Side-chain swaps in a nanobody against a Vibrionales DUF4402 protein

The starting design was a 112-residue nanobody, modelled against a stretch of strands and loops on a DUF4402 domain-containing protein from Vibrionales. A model that predicts structures produced every pose and binding outcome here; none was measured.

The target, possibly one domain of the full protein: MNTFVKITALSALTFSSMNAFAASDTFDATLEVKQAITMTRTSNLDFGIITSDRTTDVVIAQGEAGAATFTIDGGAGEVVDVAIAGTNLVNGANNVAATFDFSPTLTLTGGTAELKIGGTAEVSTATLVAGTYSASVPVDVTYQ

The starting nanobody: EVQLVESGGGLVQAGGSLRLSCVASGITVEFYTLAWYRQPPGNERDWVATINDETINYADSVKGRFTVSRDNAKNTLYLQMNSLEPEDTATYYCWDAANDIWGQGTLVTVSS

Structure prediction before any mutation:
């Protein structure tokens, strides 16, 4: 027991009558749990119809009818990061590169936000063959 | 890091069947556009089939004989090859359209 007496040079804080050769203290343990992020796709990205002689890129703005849209649900007031990588739109052996235009962050006001995804189909550098060019494009959304 | 690993190749008699597997890591086969290509000996790589979401497209030369499928729980893309012909002899590759990544390939030899 280590007792700090006010009267002596060996003053000590008084503890219960526990063993003088023991010391104890505490640490805090915490776990933060956030509302799971869910995503609902409400529309796909549609670059529309072109002819094989087109030479300029096709651009869809985030606010255009052809933009992809998702509803993102999660923790109210939380901020999320959005990541979408470019891809190749595929028609058999033929490809058109695509890049996407989106807000890199969203605030889930009231626990929700809309994600709008525009993009560019890089037709100007492609050999076009008739048919449908398509790809599945992953969208990653994570809390900051 | 994205990796694609093909397997299931081998020697088979004409008219036989094989199933190829492409096990993915670093991507999810459910959400990515994937394709099968093949390279016959001494020739260029030819497109075989593409899976994009729920849509599967096949080269004319394999339609009705080859079937693409996937097992999302195993993160694996399959190519079921039936009614094999000597012309199907090739190294088969899977390809990830988004990352432009190829597997190492698996050799299929169809003997007459």
């Amino acid at each position: 027991m280590n007792t700090f007496v006010k009267i002596t040079a060996l003053s000590a804080l008084t503890f219960s009558s526990m063993n003088a050769f023991a010391a104890s203290d505490t640490f805090d343990a915490t776990l933060e749990v956030k509302q799971a992020i869910t995503m609902t796709r409400t529309s796909n990205l549609d670059f529309g119809i072109i002819t094989s002689d087109r030479t300029t890129d096709v651009v869809i703005a985030q606010g255009e009818a052809g933009a992809a849209t998702f509803t993102i649900d999660g923790g109210a007031g939380e901020v999320v990061d959005v990541a979408i990588a470019g891809t190749n739109l595929v028609n058999g052996a033929n490809n058109v590169a695509a890049t996407f235009d989106f807000s890199p962050t969203l605030t889930l006001t009231g626990g929700t936000a809309e994600l709008k995804i525009g993009g560019t189909a890089e037709v100007s550098t492609a050999t076009l063959v008739a048919g449908t060019y398509s790809a599945s494009v992953p969208v990653d959304v994570t809390y900051q | 890091e994205v990796q694609l690993v093909e397997s299931g190749g081998g020697l088979v008699q004409a008219g036989g069947s094989l199933r190829l597997s492409c096990v993915a890591s670093g991507i999810t086969v459910e959400f990515y556009t994937l394709a099968w290509y093949r390279q016959p000996p001494g020739n260029e790589r030819d497109w075989v089939a593409t899976i994009n979401d729920e849509t599967i497209n096949y080269a004319d030369s394999v339609k009705g004989r080859f079937t693409v499928s996937r097992d999302n729980a195993k993160n694996t893309l399959y190519l079921q090859m039936n009614s094999l012909e000597p012309e199907d002899t090739a190294t088969y590759y899977c390809w990830d359209a988004a990352n432009d990544i190829w597997g190492q390939g698996t050799l299929v030899t169809v003997s007459s």

Numbering is sequential along each chain and follows no antibody scheme. In the binder's CDR1, Tyr32 lay against target Pro138, while Thr33 touched Ala135 and hydrogen-bonded to the Ser136 backbone. In CDR2, Asn52 rested on target Ser134 and Ala135 and hydrogen-bonded to both Ser134 and Ser136, and the backbone of binder Asp53 also bonded to Ser136. Framework Trp47 covered target Gly92 and Ala93. In CDR3, Trp95 met target Val90, and the Ala97 backbone bonded to target Asn88. Each variant was made from, and compared with, the best design so far, the incumbent.

With threonine 33 swapped to serine, affinity was predicted to decrease. The CDR1 threonine had touched target Ala135 and bonded to the Ser136 backbone, but the variant could not be placed reliably. Serine keeps the hydroxyl and lacks the methyl, which suggested that nonpolar bulk mattered here.

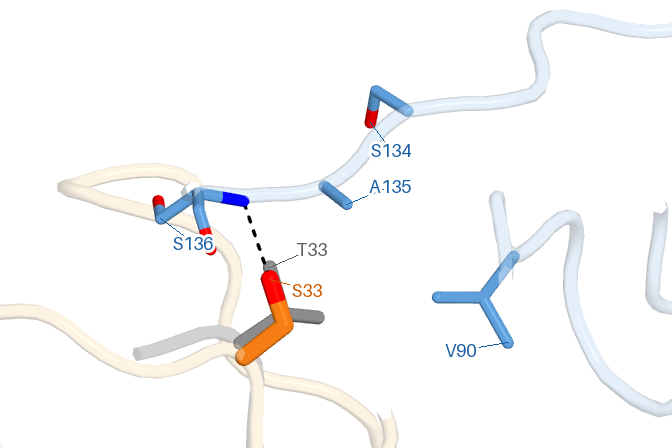
Threonine 33 to serine near target Val90, Ala135 and Ser136, with the old side chain gray, the new one orange and the target blue. The close-ups each come from a single predicted structure, whose polar contacts are dashed; the discussion ignores those that don't recur across predictions.

In the computed comparison, phenylalanine 31 to arginine strengthened binding. The CDR1 phenylalanine had only grazed target Ser136, Val137 and Pro138. Arginine lay against Pro138 and formed a salt bridge with Asp140, so its long stem and positive tip seemed to suit a proline with an acid just beyond it. Arg31 was carried forward.

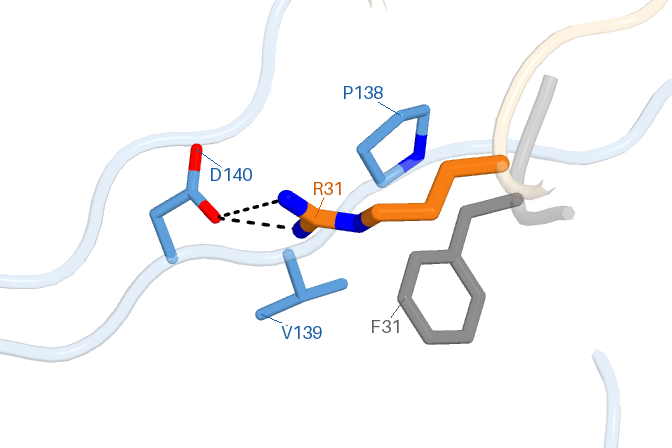
Phenylalanine 31 to arginine, with target Pro138, Val139 and Asp140.

For the tyrosine 32 to alanine variant, expected binding was far weaker than the incumbent's. The CDR1 tyrosine had rested on target Pro138, and without it no dependable pose emerged. Aromatic rings pair well with proline, and alanine's methyl presumably could not replace that broad surface.

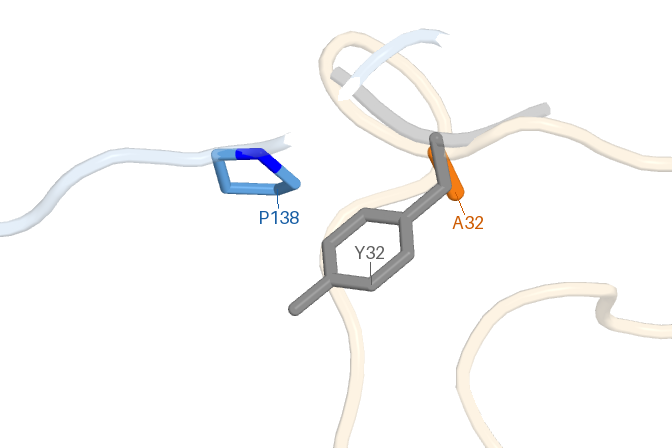
Tyrosine 32 to alanine, with target Pro138.

Changing alanine 97 to glutamine probably left the binder holding much less tightly, according to the model. This CDR3 alanine had hydrogen-bonded through its backbone to both the backbone and side chain of target Asn88. The variant's placement was uncertain, so crowding was only a guess, but such close backbone pairing can leave little room for a longer side chain.

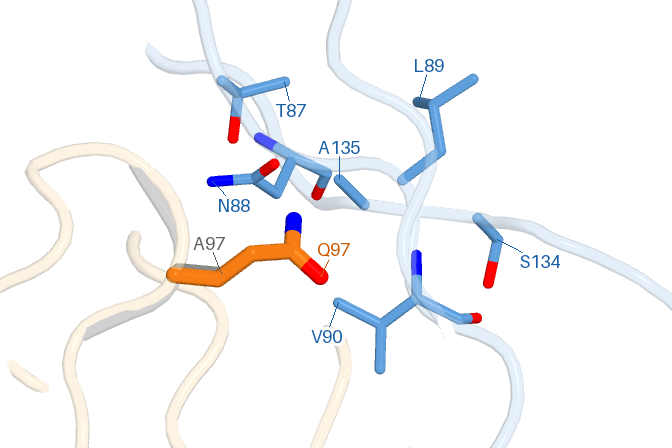
Alanine 97 to glutamine, laid onto the earlier design's pose, with target Thr87, Asn88 and Val90.

With threonine 33 swapped to valine, predicted affinity increased. Threonine's hydrogen bond to the target Ser136 backbone disappeared, but valine nestled against Val90, Ala135 and Ser136. Binder Asn52 and Asp53 also lost their bonds to the Ser136 side chain. Valine has threonine's shape with a methyl in place of the hydroxyl, so, as with serine, the result pointed to nonpolar contact counting for more here than a hydrogen bond. Val33 joined Arg31 in the incumbent.

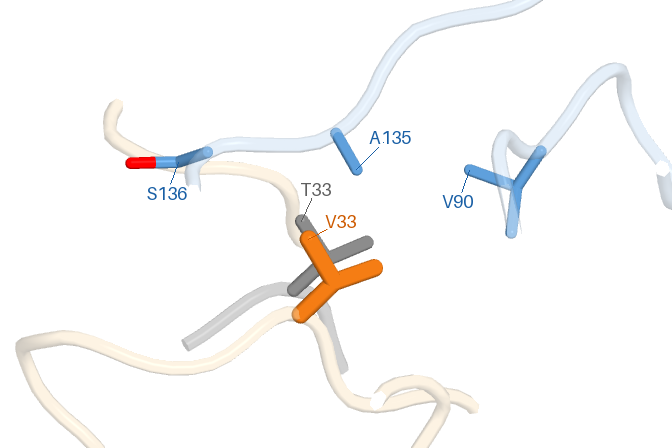
Threonine 33 to valine, with target Val90, Ala135 and Ser136.

In the calculations, alanine 98 to asparagine was predicted to strengthen binding. The CDR3 alanine had simply touched target Thr87. Asparagine hydrogen-bonded to Thr87 and to the backbone of Ser136, linking the two target segments under the binder. An amide can both donate and accept hydrogen bonds, which likely suited these polar partners. Asn98 was kept alongside Arg31 and Val33.

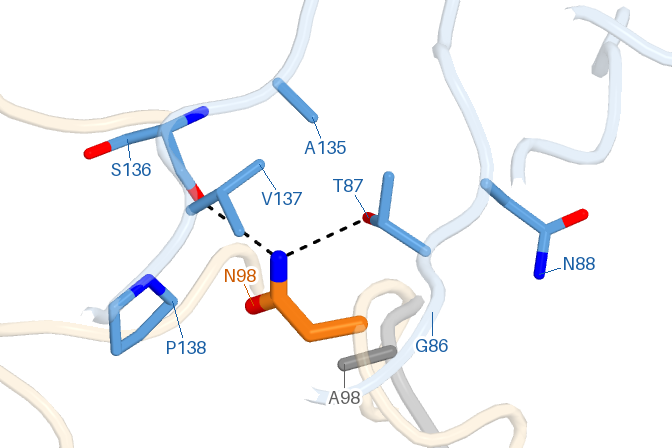
Alanine 98 to asparagine, with target Thr87, Asn88 and Ser136.

For valine 33 to isoleucine, the modelled binding was weaker than the incumbent's. Isoleucine touched the same target residues, Val90, Ala135 and Ser136, but binder Trp95 lost its contact with Val90. The extra carbon may have overfilled the space and disturbed that neighbor, suggesting that the site's taste for nonpolar bulk had a size limit.

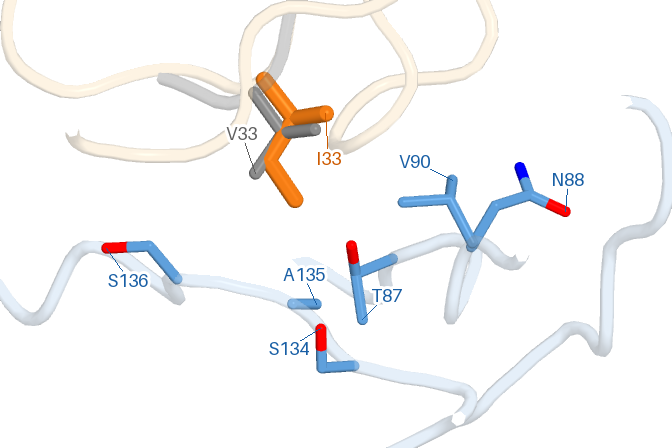
Valine 33 to isoleucine, with target Val90, Ala135 and Ser136.

Going by the prediction, asparagine 57 to aspartate probably left the binder holding about as tightly as before. Neither side chain at this CDR2 position made lasting contact with the target, so the new negative charge apparently had nothing there to attract or repel. The incumbent kept Asn57.

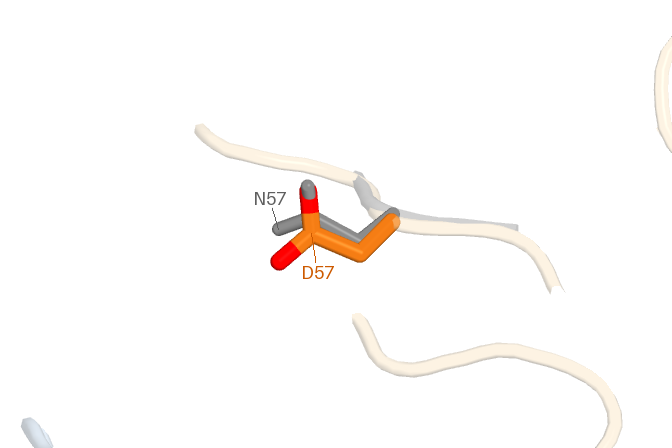
Asparagine 57 to aspartate, with no target residue near enough to draw.

With threonine 50 swapped to glycine, affinity was expected to fall. The CDR2 threonine had brushed target Val90 and Gly92, whereas glycine had no consistent contact. Binder Asn52 gained a hydrogen bond to the target Ser134 backbone, but that was evidently not enough. Removing the side chain may have left a gap or loosened the binder's strand, as glycine often does.

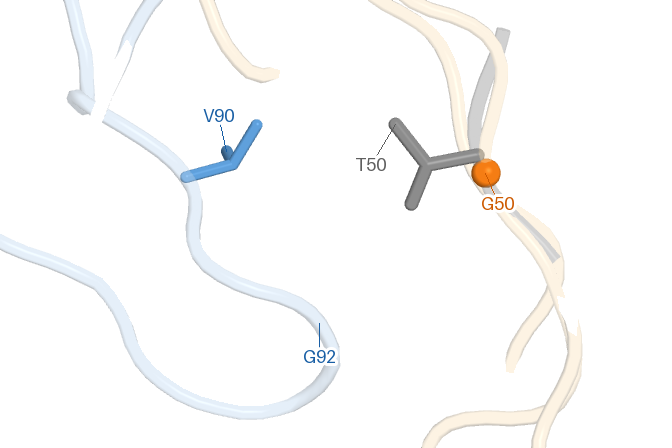
Threonine 50 to glycine, with target Val90 and Gly92.

The computation had asparagine 52 to leucine weakening binding. This CDR2 asparagine had touched target Ala135 and hydrogen-bonded to Ser134 and the Ser136 backbone. Leucine, of similar size, leaned on Ser134 and Ala135 but could make neither bond. Although binder Asp53 picked up a bond to Ser136, the lost amide seemed to matter more at this polar spot.

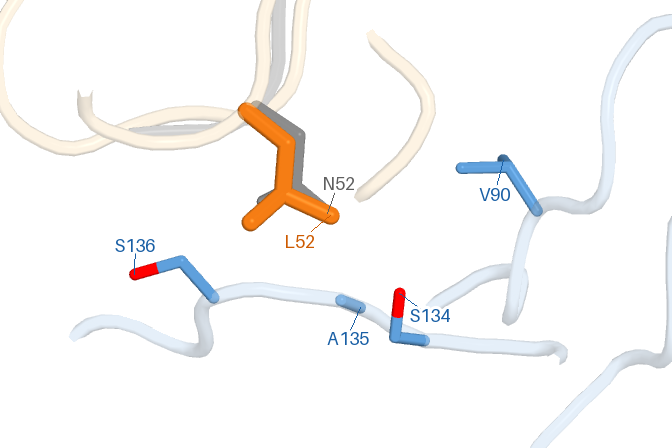
Asparagine 52 to leucine, with target Ser134, Ala135 and Ser136.

For the arginine 31 to proline variant, predicted binding was much weaker than the incumbent's. By this stage the CDR1 arginine lay along target Pro138, bonded to the Val139 backbone and paired with Asp140. Proline kept none of this. It lacks both the reach and the charge, and its constrained backbone may also have reshaped the loop.

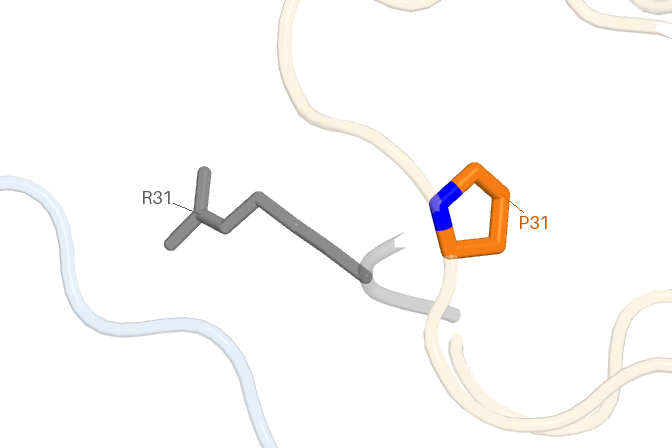
Arginine 31 to proline, with the old binder laid onto the new pose and no target residue near enough to draw.

Swapping asparagine 52 to serine probably left the binder far looser on the target, as modelled. Serine hydrogen-bonded to the target Ser136 side chain, but gave up asparagine's bonds to Ser134 and the Ser136 backbone, along with the Ala135 contact. It fell further than leucine had, so polarity alone seemed insufficient: the position appeared to need asparagine's reach as well.

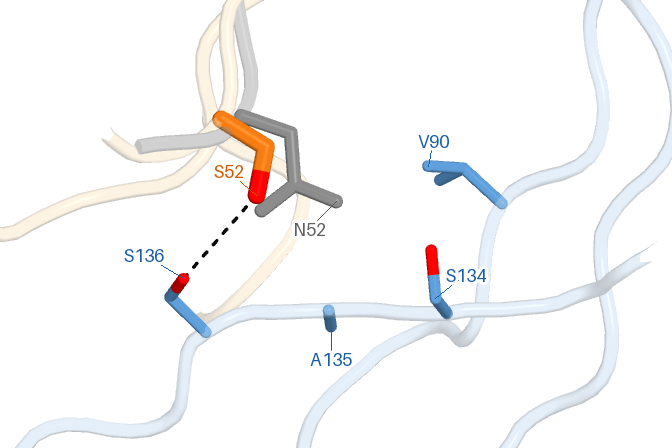
Asparagine 52 to serine, with target Ser134, Ala135 and Ser136.

With valine 33 swapped to arginine, computed affinity dropped sharply. Valine had fitted against target Val90, Ala135 and Ser136, while the variant found no trustworthy pose. If isoleucine was already too big, a long, charged side chain presumably had even less chance in this small, largely nonpolar space.

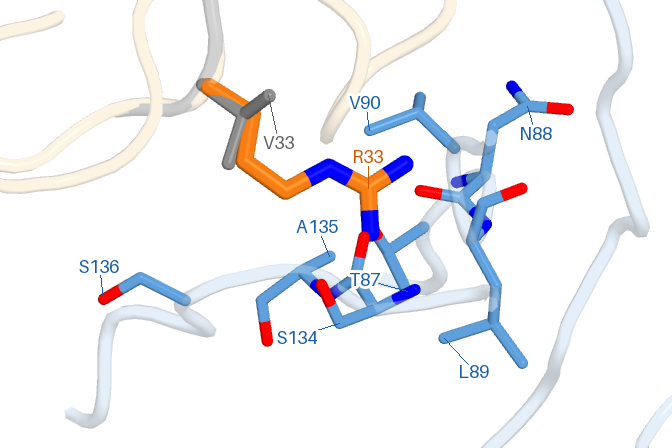
Valine 33 to arginine, laid onto the earlier design's pose, with target Val90, Ala135 and Ser136.

In the modelling, alanine 97 to leucine greatly weakened binding. Leucine preserved the backbone hydrogen bonds to target Asn88 and added side-chain contact with Asn88 and Val90, but binder Trp95 lost its hold on Val90, as it had with Ile33. Leucine may have intruded on the tryptophan's space. Since polar glutamine had also fared badly, size looked like the shared problem.

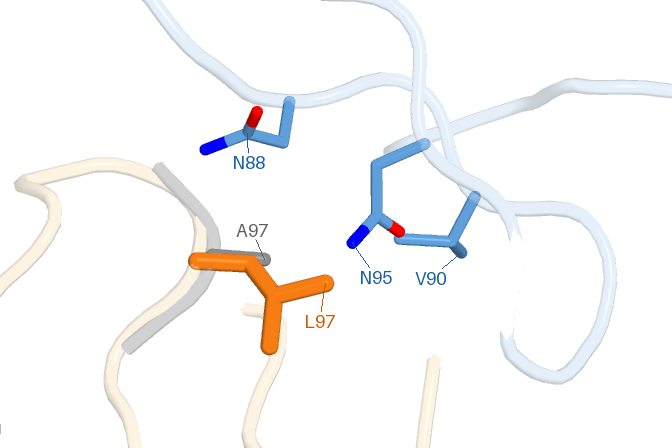
Alanine 97 to leucine, with target Asn88, Val90 and Asn95.

For asparagine 99 to arginine, expected binding was far below the incumbent's. The CDR3 asparagine had only skimmed target Ala85, and arginine made fuller contact with it. The contacts did not explain the large drop, though the new charge gained no salt bridge.

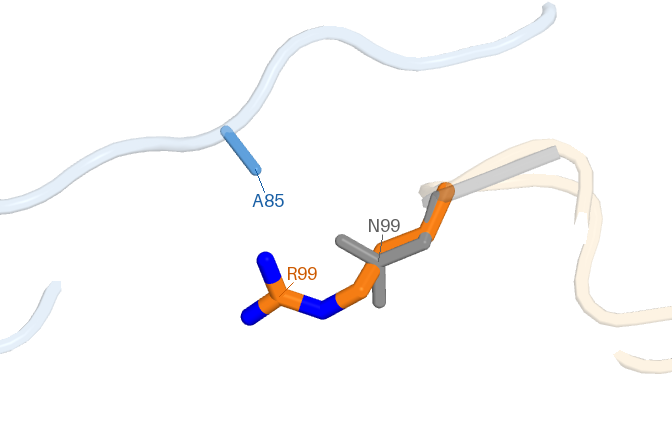
Asparagine 99 to arginine, with target Ala85.

By the model's estimate, asparagine 52 to histidine probably left the binder gripping much less tightly. Asparagine's bonds to target Ser134 and the Ser136 backbone, and its contact with Ala135, gave way to an uncertain pose. Histidine can hydrogen-bond, but its ring is bulkier and points its donors and acceptors differently. Together with leucine and serine, this suggested a need for both the size and the bonding geometry of asparagine.

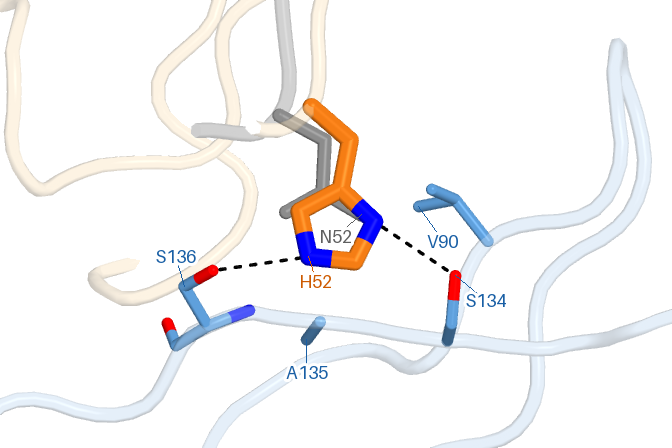
Asparagine 52 to histidine, with target Ser134, Ala135 and Ser136.

The best design overall carried phenylalanine 31 to arginine, threonine 33 to valine and alanine 98 to asparagine. It was predicted to bind far better than the start, with a confidently modelled interface.

The final nanobody: EVQLVESGGGLVQAGGSLRLSCVASGITVERYVLAWYRQPPGNERDWVATINDETINYADSVKGRFTVSRDNAKNTLYLQMNSLEPEDTATYYCWDANNDIWGQGTLVTVSS

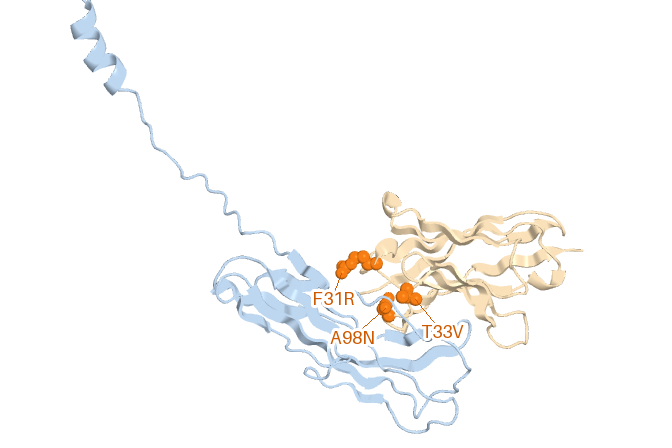
The whole final complex, with the target pale blue, the binder pale orange and the side chains that differ from the start as orange spheres.

For this target, the predictions favored a binder that spanned two segments, Thr87 to Ala93 and Ser134 to Asp140. At the Asp140 end they favored a long, positive side chain at binder position 31, with the ring of Tyr32 beside it on target Pro138. Position 33 did best with compact, nonpolar valine against target Val90 and Ala135. Asparagines at binder positions 52 and 98 supplied amides for target Ser134 and Thr87, respectively, and both bonded to the Ser136 backbone.

They also favored a small residue at binder position 97, its backbone paired with target Asn88, and keeping Thr50. Binder Trp95 lay against target Asn88, Val90 and Asn95, and binder Trp47 covered Gly92 and Ala93, though neither tryptophan was itself swapped. The changes to avoid, on these predictions, were stripping the side chains at 31, 32 or 50, moving away from valine's size at 33, replacing Asn52, enlarging 97 and putting arginine at 99. Added contact was no guarantee of better predicted binding, particularly when it came at the expense of binder Trp95's contact with target Val90.